Fitting a minibinder to a Flavobacteriaceae DUF4296 protein

The chemical problem at this site was to cover a nonpolar patch while satisfying the polar groups around it. The target, a DUF4296 domain-containing protein from Flavobacteriaceae, presented a mostly helical surface where alanine, valine and isoleucine lay close to glutamines and acidic side chains. Everything said here about structures and binding comes from computation, not measurement.

Target sequence: MDNKLKMKNILLLLTLSFFIGCKAQKQSTSNNYQEIKDFKKYVLFQCLYKGIPVKDSLLRAEGSAAMYVQKGSYDIEYYEKAVDFINDYLIRSEDKYNSKTGANLTMIKCIDLYESEELNEFIKSLEK

Starting binder, 63 residues: MTKEEALAELERLEKANGDVSDPLFDLLKAIAGEKAAENLATMFHVVSNEKIMKFIRKKIEKM

The starting binder served as the first lead. Its third helix laid Met43 and Val46 against the target's nonpolar patch around Ala66, Val69 and Ile76. Its fourth helix placed Phe55 on target Ile76 and paired lysines with target Asp75, Glu77 and Glu80.

Leu40Val/Val47Met/Lys51Thr gave a worse predicted binder and was discarded. No reliable pose emerged, so the new contacts were unknown. In the current lead, Leu40 touched target Glu80, Val47 touched target Val69 and Gln70, and Lys51 hydrogen-bonded to the target backbone at Val69, Gln70 and Gly72. Threonine was probably too short to take over those bonds.

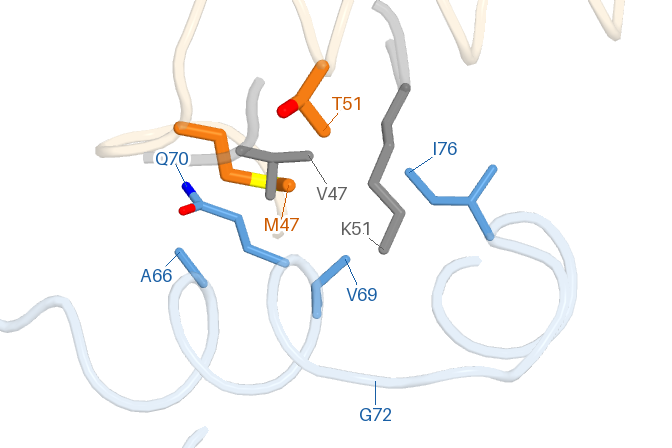
Val47Met and Lys51Thr with target Val69, Gln70 and Gly72, with old side chains gray, new ones orange and target residues blue. The close-ups each come from a single predicted structure, whose polar contacts are dashed; the text counts only contacts that most of the models share.

Leu40Ile/Met43Leu, compared with the current lead, was predicted to enhance affinity, and both replacements were kept. Ile40 still rested on target Glu80, while Leu43 covered target Ala66 and Val69, where methionine had covered Val69 and Ile76. Binder Lys35 gained a salt bridge to target Asp84, and binder Asn39 a hydrogen bond to target Glu80, which lost its pairing with binder Lys59. The branched side chains may have seated the helix better.

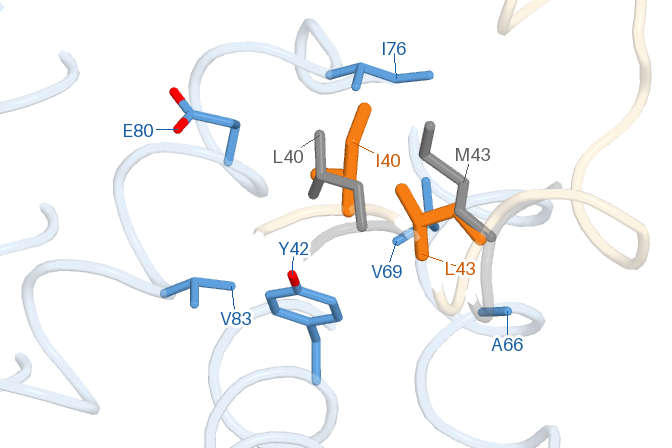
Met43Leu and Leu40Ile with target Ala66, Val69, Ile76 and Glu80.

The Ala6Leu/Ala41Ser/Thr42Phe variant reduced predicted binding relative to the current lead and was dropped. Binder positions 6 and 41 made no lasting target contact. Thr42 had hydrogen-bonded to target Gln46 and touched Tyr49, whereas phenylalanine spread over target Tyr42, Gln46, Ala65, Ala66 and Val69. Broader packing may not have repaid the lost hydrogen bond.

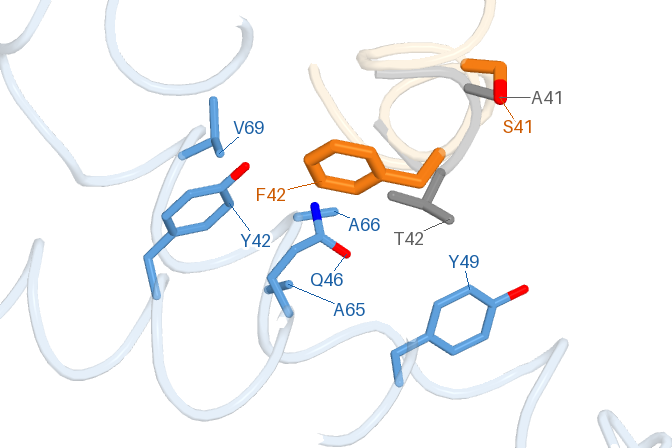
Thr42Phe and Ala41Ser with target Tyr42, Gln46 and Tyr49.

With Asn39Ile/Phe55Trp, the complex was likely far looser than with the current lead, which stayed. Binder Ile39 still touched target Glu80 and Val83 but could not replace asparagine's hydrogen bonds to Glu80 and Asp84. The larger Trp55 kept target Ile76, left Glu77 and reached Val69, Asp75 and Tyr79. Either replacement could have been costly.

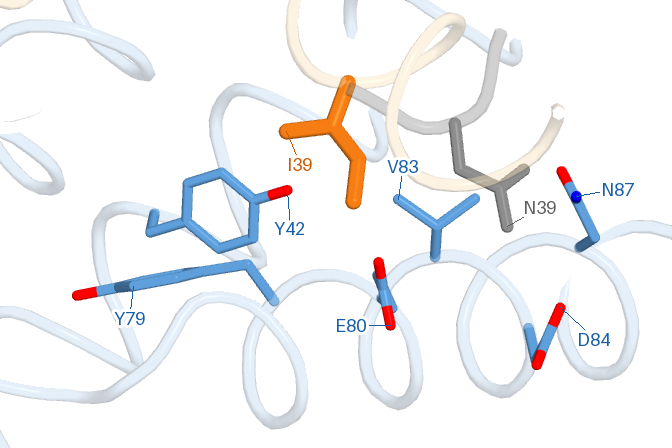
Asn39Ile with target Glu80, Val83 and Asp84.

For Lys15Arg/Ile40Leu/Leu43Arg, expected binding was far weaker than the current lead's, and the variant was discarded without a trustworthy pose. Binder Lys15 had lain outside the interface, and Leu40 restored the starting residue. The likeliest culprit was Arg43, which put a charge where leucine had covered nonpolar target Ala66 and Val69.

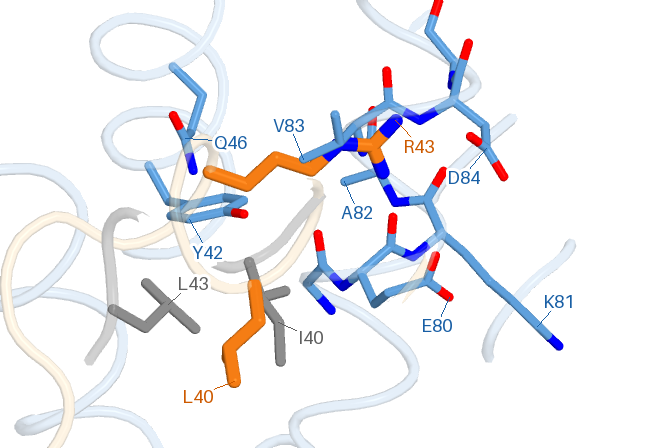
Leu43Arg and Ile40Leu, laid onto the earlier design's pose, with target Tyr42, Gln46, Glu80 and Val83.

Glu38Asn/Val46Leu brought essentially no change in predicted binding, so the current lead stood. Binder position 38 only grazed target Lys50 in either form. Leu46 kept valine's contact with target Ala66 but lost Met67. Elsewhere, binder Phe55 regained target Glu80 while binder Thr42 and Lys51 lost hydrogen bonds, changes that may have roughly cancelled.

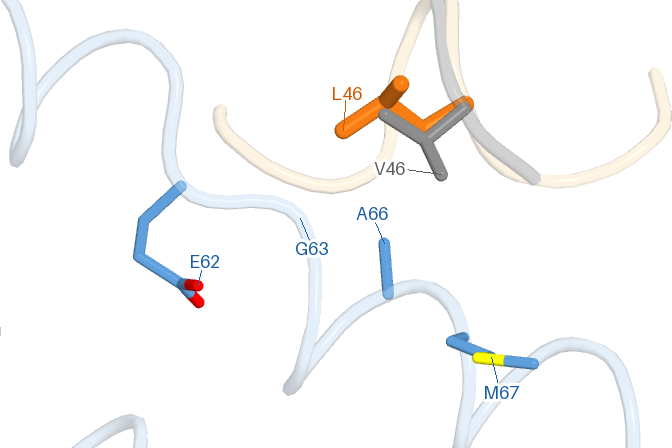
Val46Leu with target Ala66 and Met67.

Asn39Glu/Thr42Phe/Lys58Arg was predicted to reduce affinity sharply, and was rejected. Binder Glu39 lost asparagine's hydrogen bonds and set a negative charge beside target Asp84, whose salt bridge to binder Lys35 vanished. Phe42 again gave up the bond to target Gln46. Arg58 kept the pairing with target Asp75 and added Glu77, so the damage more plausibly came from the other replacements.

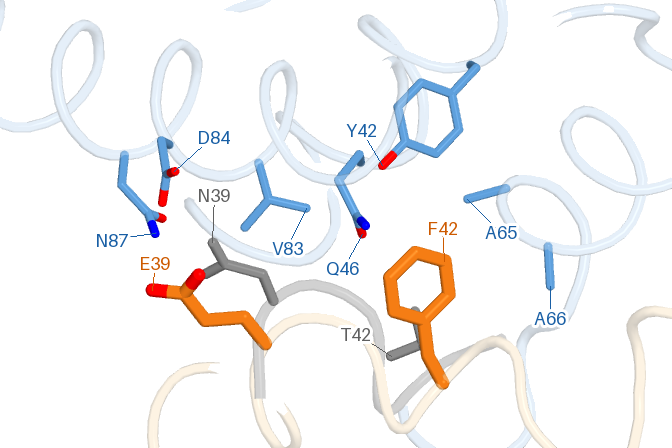
Asn39Glu and Thr42Phe with target Gln46, Val83 and Asp84.

What Asn39Thr/Leu43Glu/Lys51Arg did to predicted binding was reduce it greatly, and the current lead remained. The variant could not be placed reliably on the target. Burying binder Glu43 against target Ala66 and Val69 would have been unfavorable, but the hydrogen-bonding Asn39 and Lys51 changed too, so blame could not be assigned.

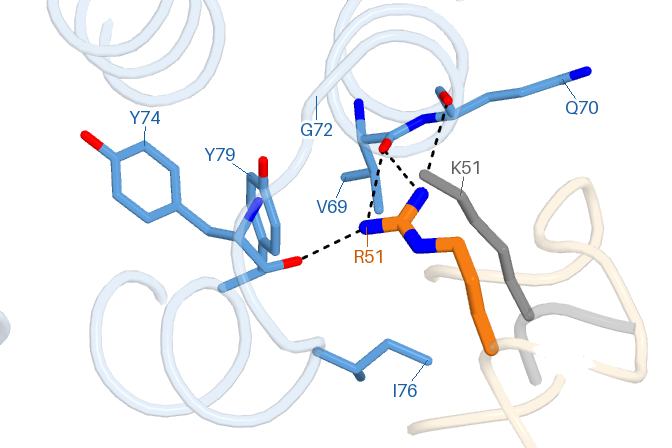
Lys51Arg with target Val69, Gln70 and Gly72.

The complex bearing Lys35Gln/Ile40Val was likely looser than the current lead's, and neither replacement was kept. Neutral Gln35 lost the salt bridge to target Asp84. The smaller Val40 still touched target Glu80, but neighboring binder Asn39 lost its hold on that residue. New salt bridges from the binder's fourth helix apparently did not compensate.

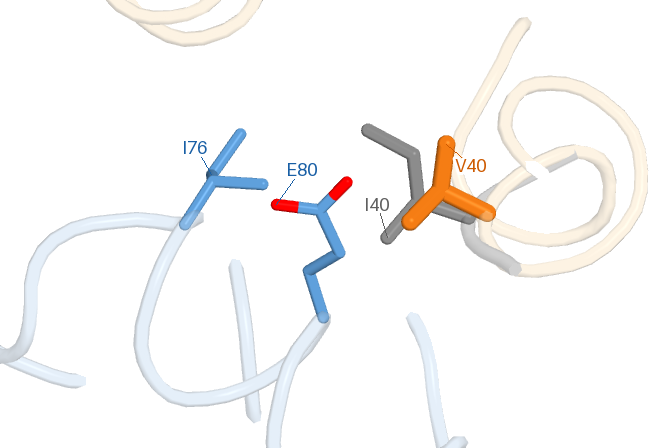
Ile40Val with target Ile76 and Glu80.

For Lys51Thr/Lys58Asn, we expected far weaker binding than the current lead's, so the lysines stayed. Binder Lys51 had bonded to the target backbone at Val69, Gln70 and Gly72, and Lys58 had paired with target Asp75. Thr51 merely brushed Gln70, and Asn58 scarcely met Asp75. Both replacements seemed to lack the necessary reach and charge.

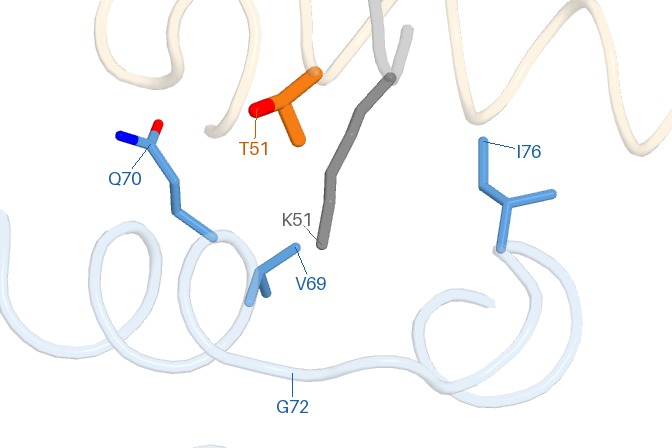
Lys51Thr with target Val69, Gln70 and Gly72.

Val46Ile/Ile56Val/Met63Leu gave a better predicted binder and became the current lead. Only position 46 touched the target, where isoleucine kept valine's partners, Ala66 and Met67. Binder Leu43 gained target Ile76 and Phe55 gained Glu80, though Lys62 lost its salt bridge to Glu77. The extra carbon may have improved the fit, but the other replacements could have acted through the binder's fold.

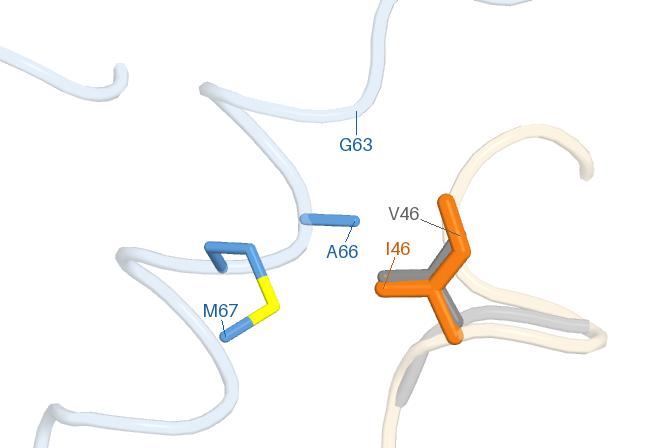
Val46Ile with target Gly63, Ala66 and Met67.

Leu43Met/Ile46Val/Val56Ile, which restored starting residues, was predicted to lower affinity and was dropped. Binder Met43 held target Val69 and reached Tyr42 but gave up Ala66 and Ile76. Val46 kept the same partners, position 56 stayed off the interface, and binder Thr42 lost its bond to target Gln46. This again suggested, without isolating it, that leucine suited position 43.

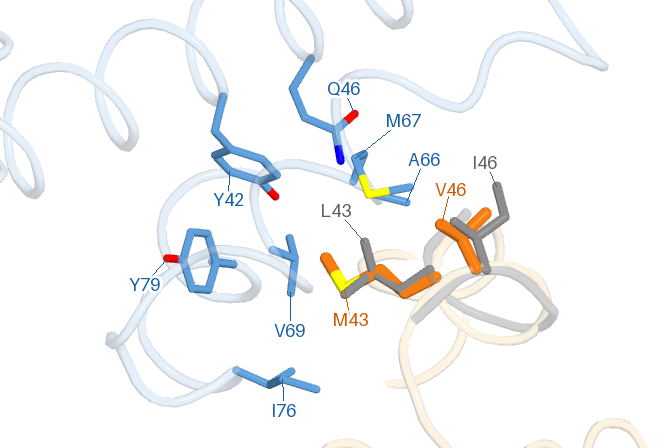
Leu43Met and Ile46Val with target Tyr42, Ala66, Met67, Val69 and Ile76.

The effect of Leu43Ile/Phe55Trp on predicted binding was a large reduction, leaving the current lead in place. No dependable pose was found. Binder Leu43 and Phe55 had both rested on target Ile76. Isoleucine's branch near the backbone, or tryptophan's bulk, may have spoiled that shared packing.

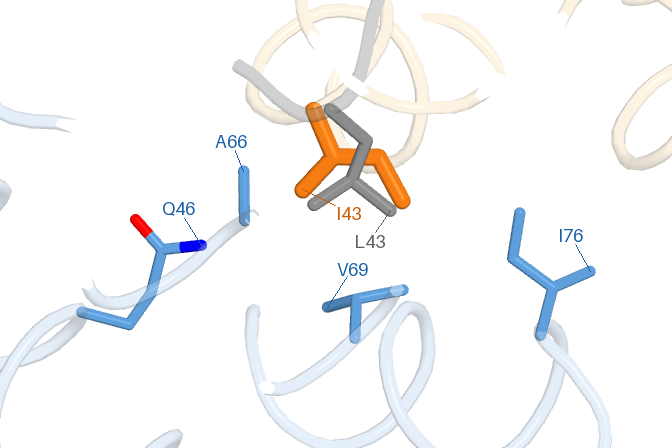
Leu43Ile with target Ala66, Val69 and Ile76.

With Asp26Glu/Ala41Ser/Thr42Arg, the complex was likely tighter, and this variant became the current lead. Binder positions 26 and 41 made no persistent target contact. Arg42 preserved threonine's hydrogen bond to target Gln46 and its packing on Tyr49, and also bonded to the backbone of target Glu62. Unlike phenylalanine, arginine combined reach with hydrogen-bond donors, a plausible source of the gain.

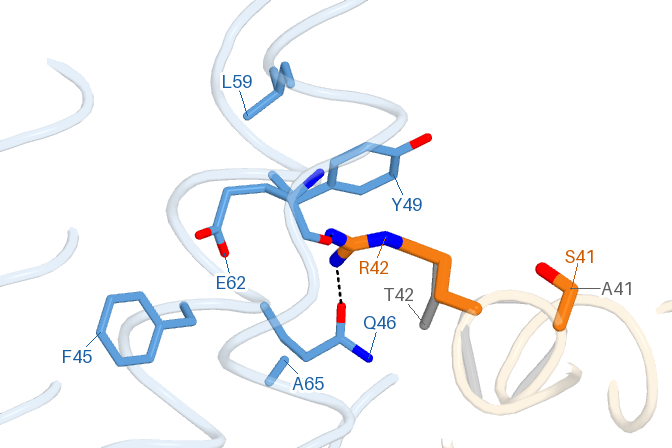
Thr42Arg and Ala41Ser with target Gln46, Tyr49 and Glu62.

For Ala30Pro/Phe55Leu, expected binding was far weaker than the current lead's, and the variant was set aside with its pose unresolved. Leucine offered less surface than the ring that had covered target Ile76, Glu77 and Glu80. Binder position 30 had lain outside the interface, but proline could have disrupted the second helix.

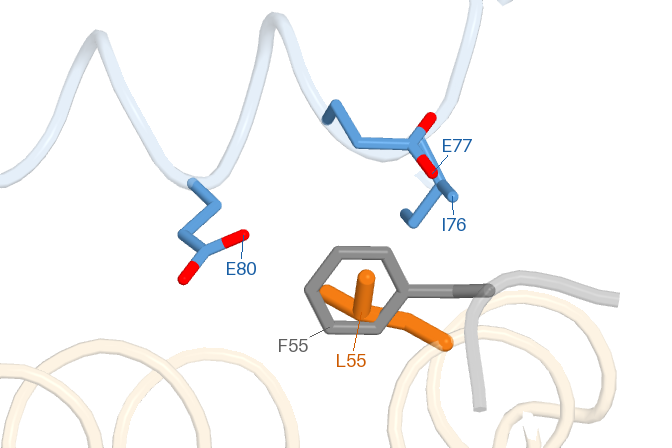
Phe55Leu with target Ile76, Glu77 and Glu80.

Pro23Ala/Ala32Met/Ile46Met gave a better predicted binder and was kept. Position 23 stayed off the interface, but Met32 reached target Ile76 and Glu80, which alanine had not. Met46 kept target Ala66 and traded Met67 for Ala61 and Glu62. The binder shifted, bringing its Leu28 onto target Ile76 and moving its Leu43 from Val69 and Ile76 toward Ala65. The long methionines may have helped by widening the covered surface.

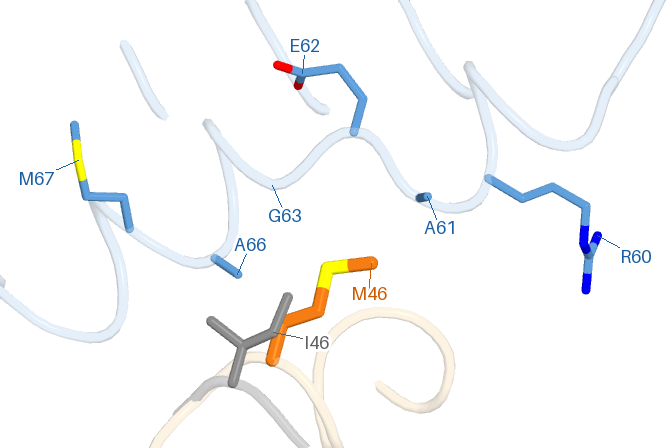
Ile46Met with target Ala61, Glu62, Ala66 and Met67.

That last variant was the best overall, predicted to bind far better than the starting design, with a confidently modelled interface.

Final binder: MTKEEALAELERLEKANGDVSDALFELLKAIMGEKAAENISRLFHMVSNEKIMKFVRKKIEKL

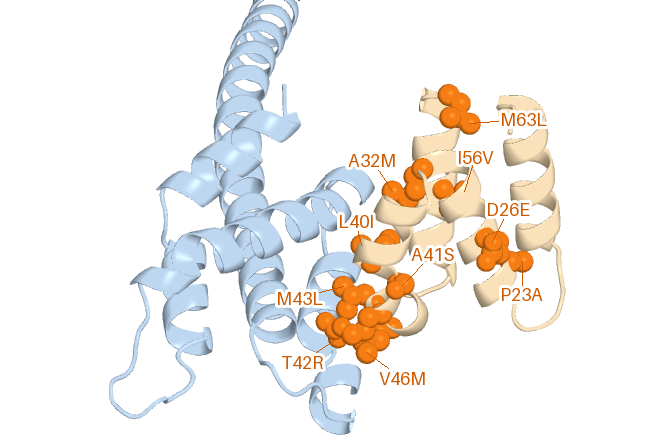
The whole final complex, with the target pale blue, the binder pale orange and side chains that differ from the start as orange spheres.

The predictions favored a nonpolar center on the binder: leucine at 43 and methionine at 46 around target Ala66, valine at 47 on target Val69 and Gln70, and Leu28, Met32, Ile40 and Phe55 around target Ile76. At the edges they favored hydrogen-bond donors and positive charge. Binder Arg42 served target Gln46 and the nearby backbone, Asn39 and Lys35 met target Asp84, Ser48 bonded to target Gln70, and Lys51 reached the backbone of target Gly72. Binder Lys58, Lys59 and Lys62 matched target Asp75 and Glu77.

Because replacements always came in groups, these preferences remained inferences. The predictions argued against charge at binder position 43, acidic or nonpolar residues at 39, phenylalanine at 42, valine at 40, shortening or neutralizing the lysines at 35, 51 and 58, and exchanging Phe55 for tryptophan or leucine.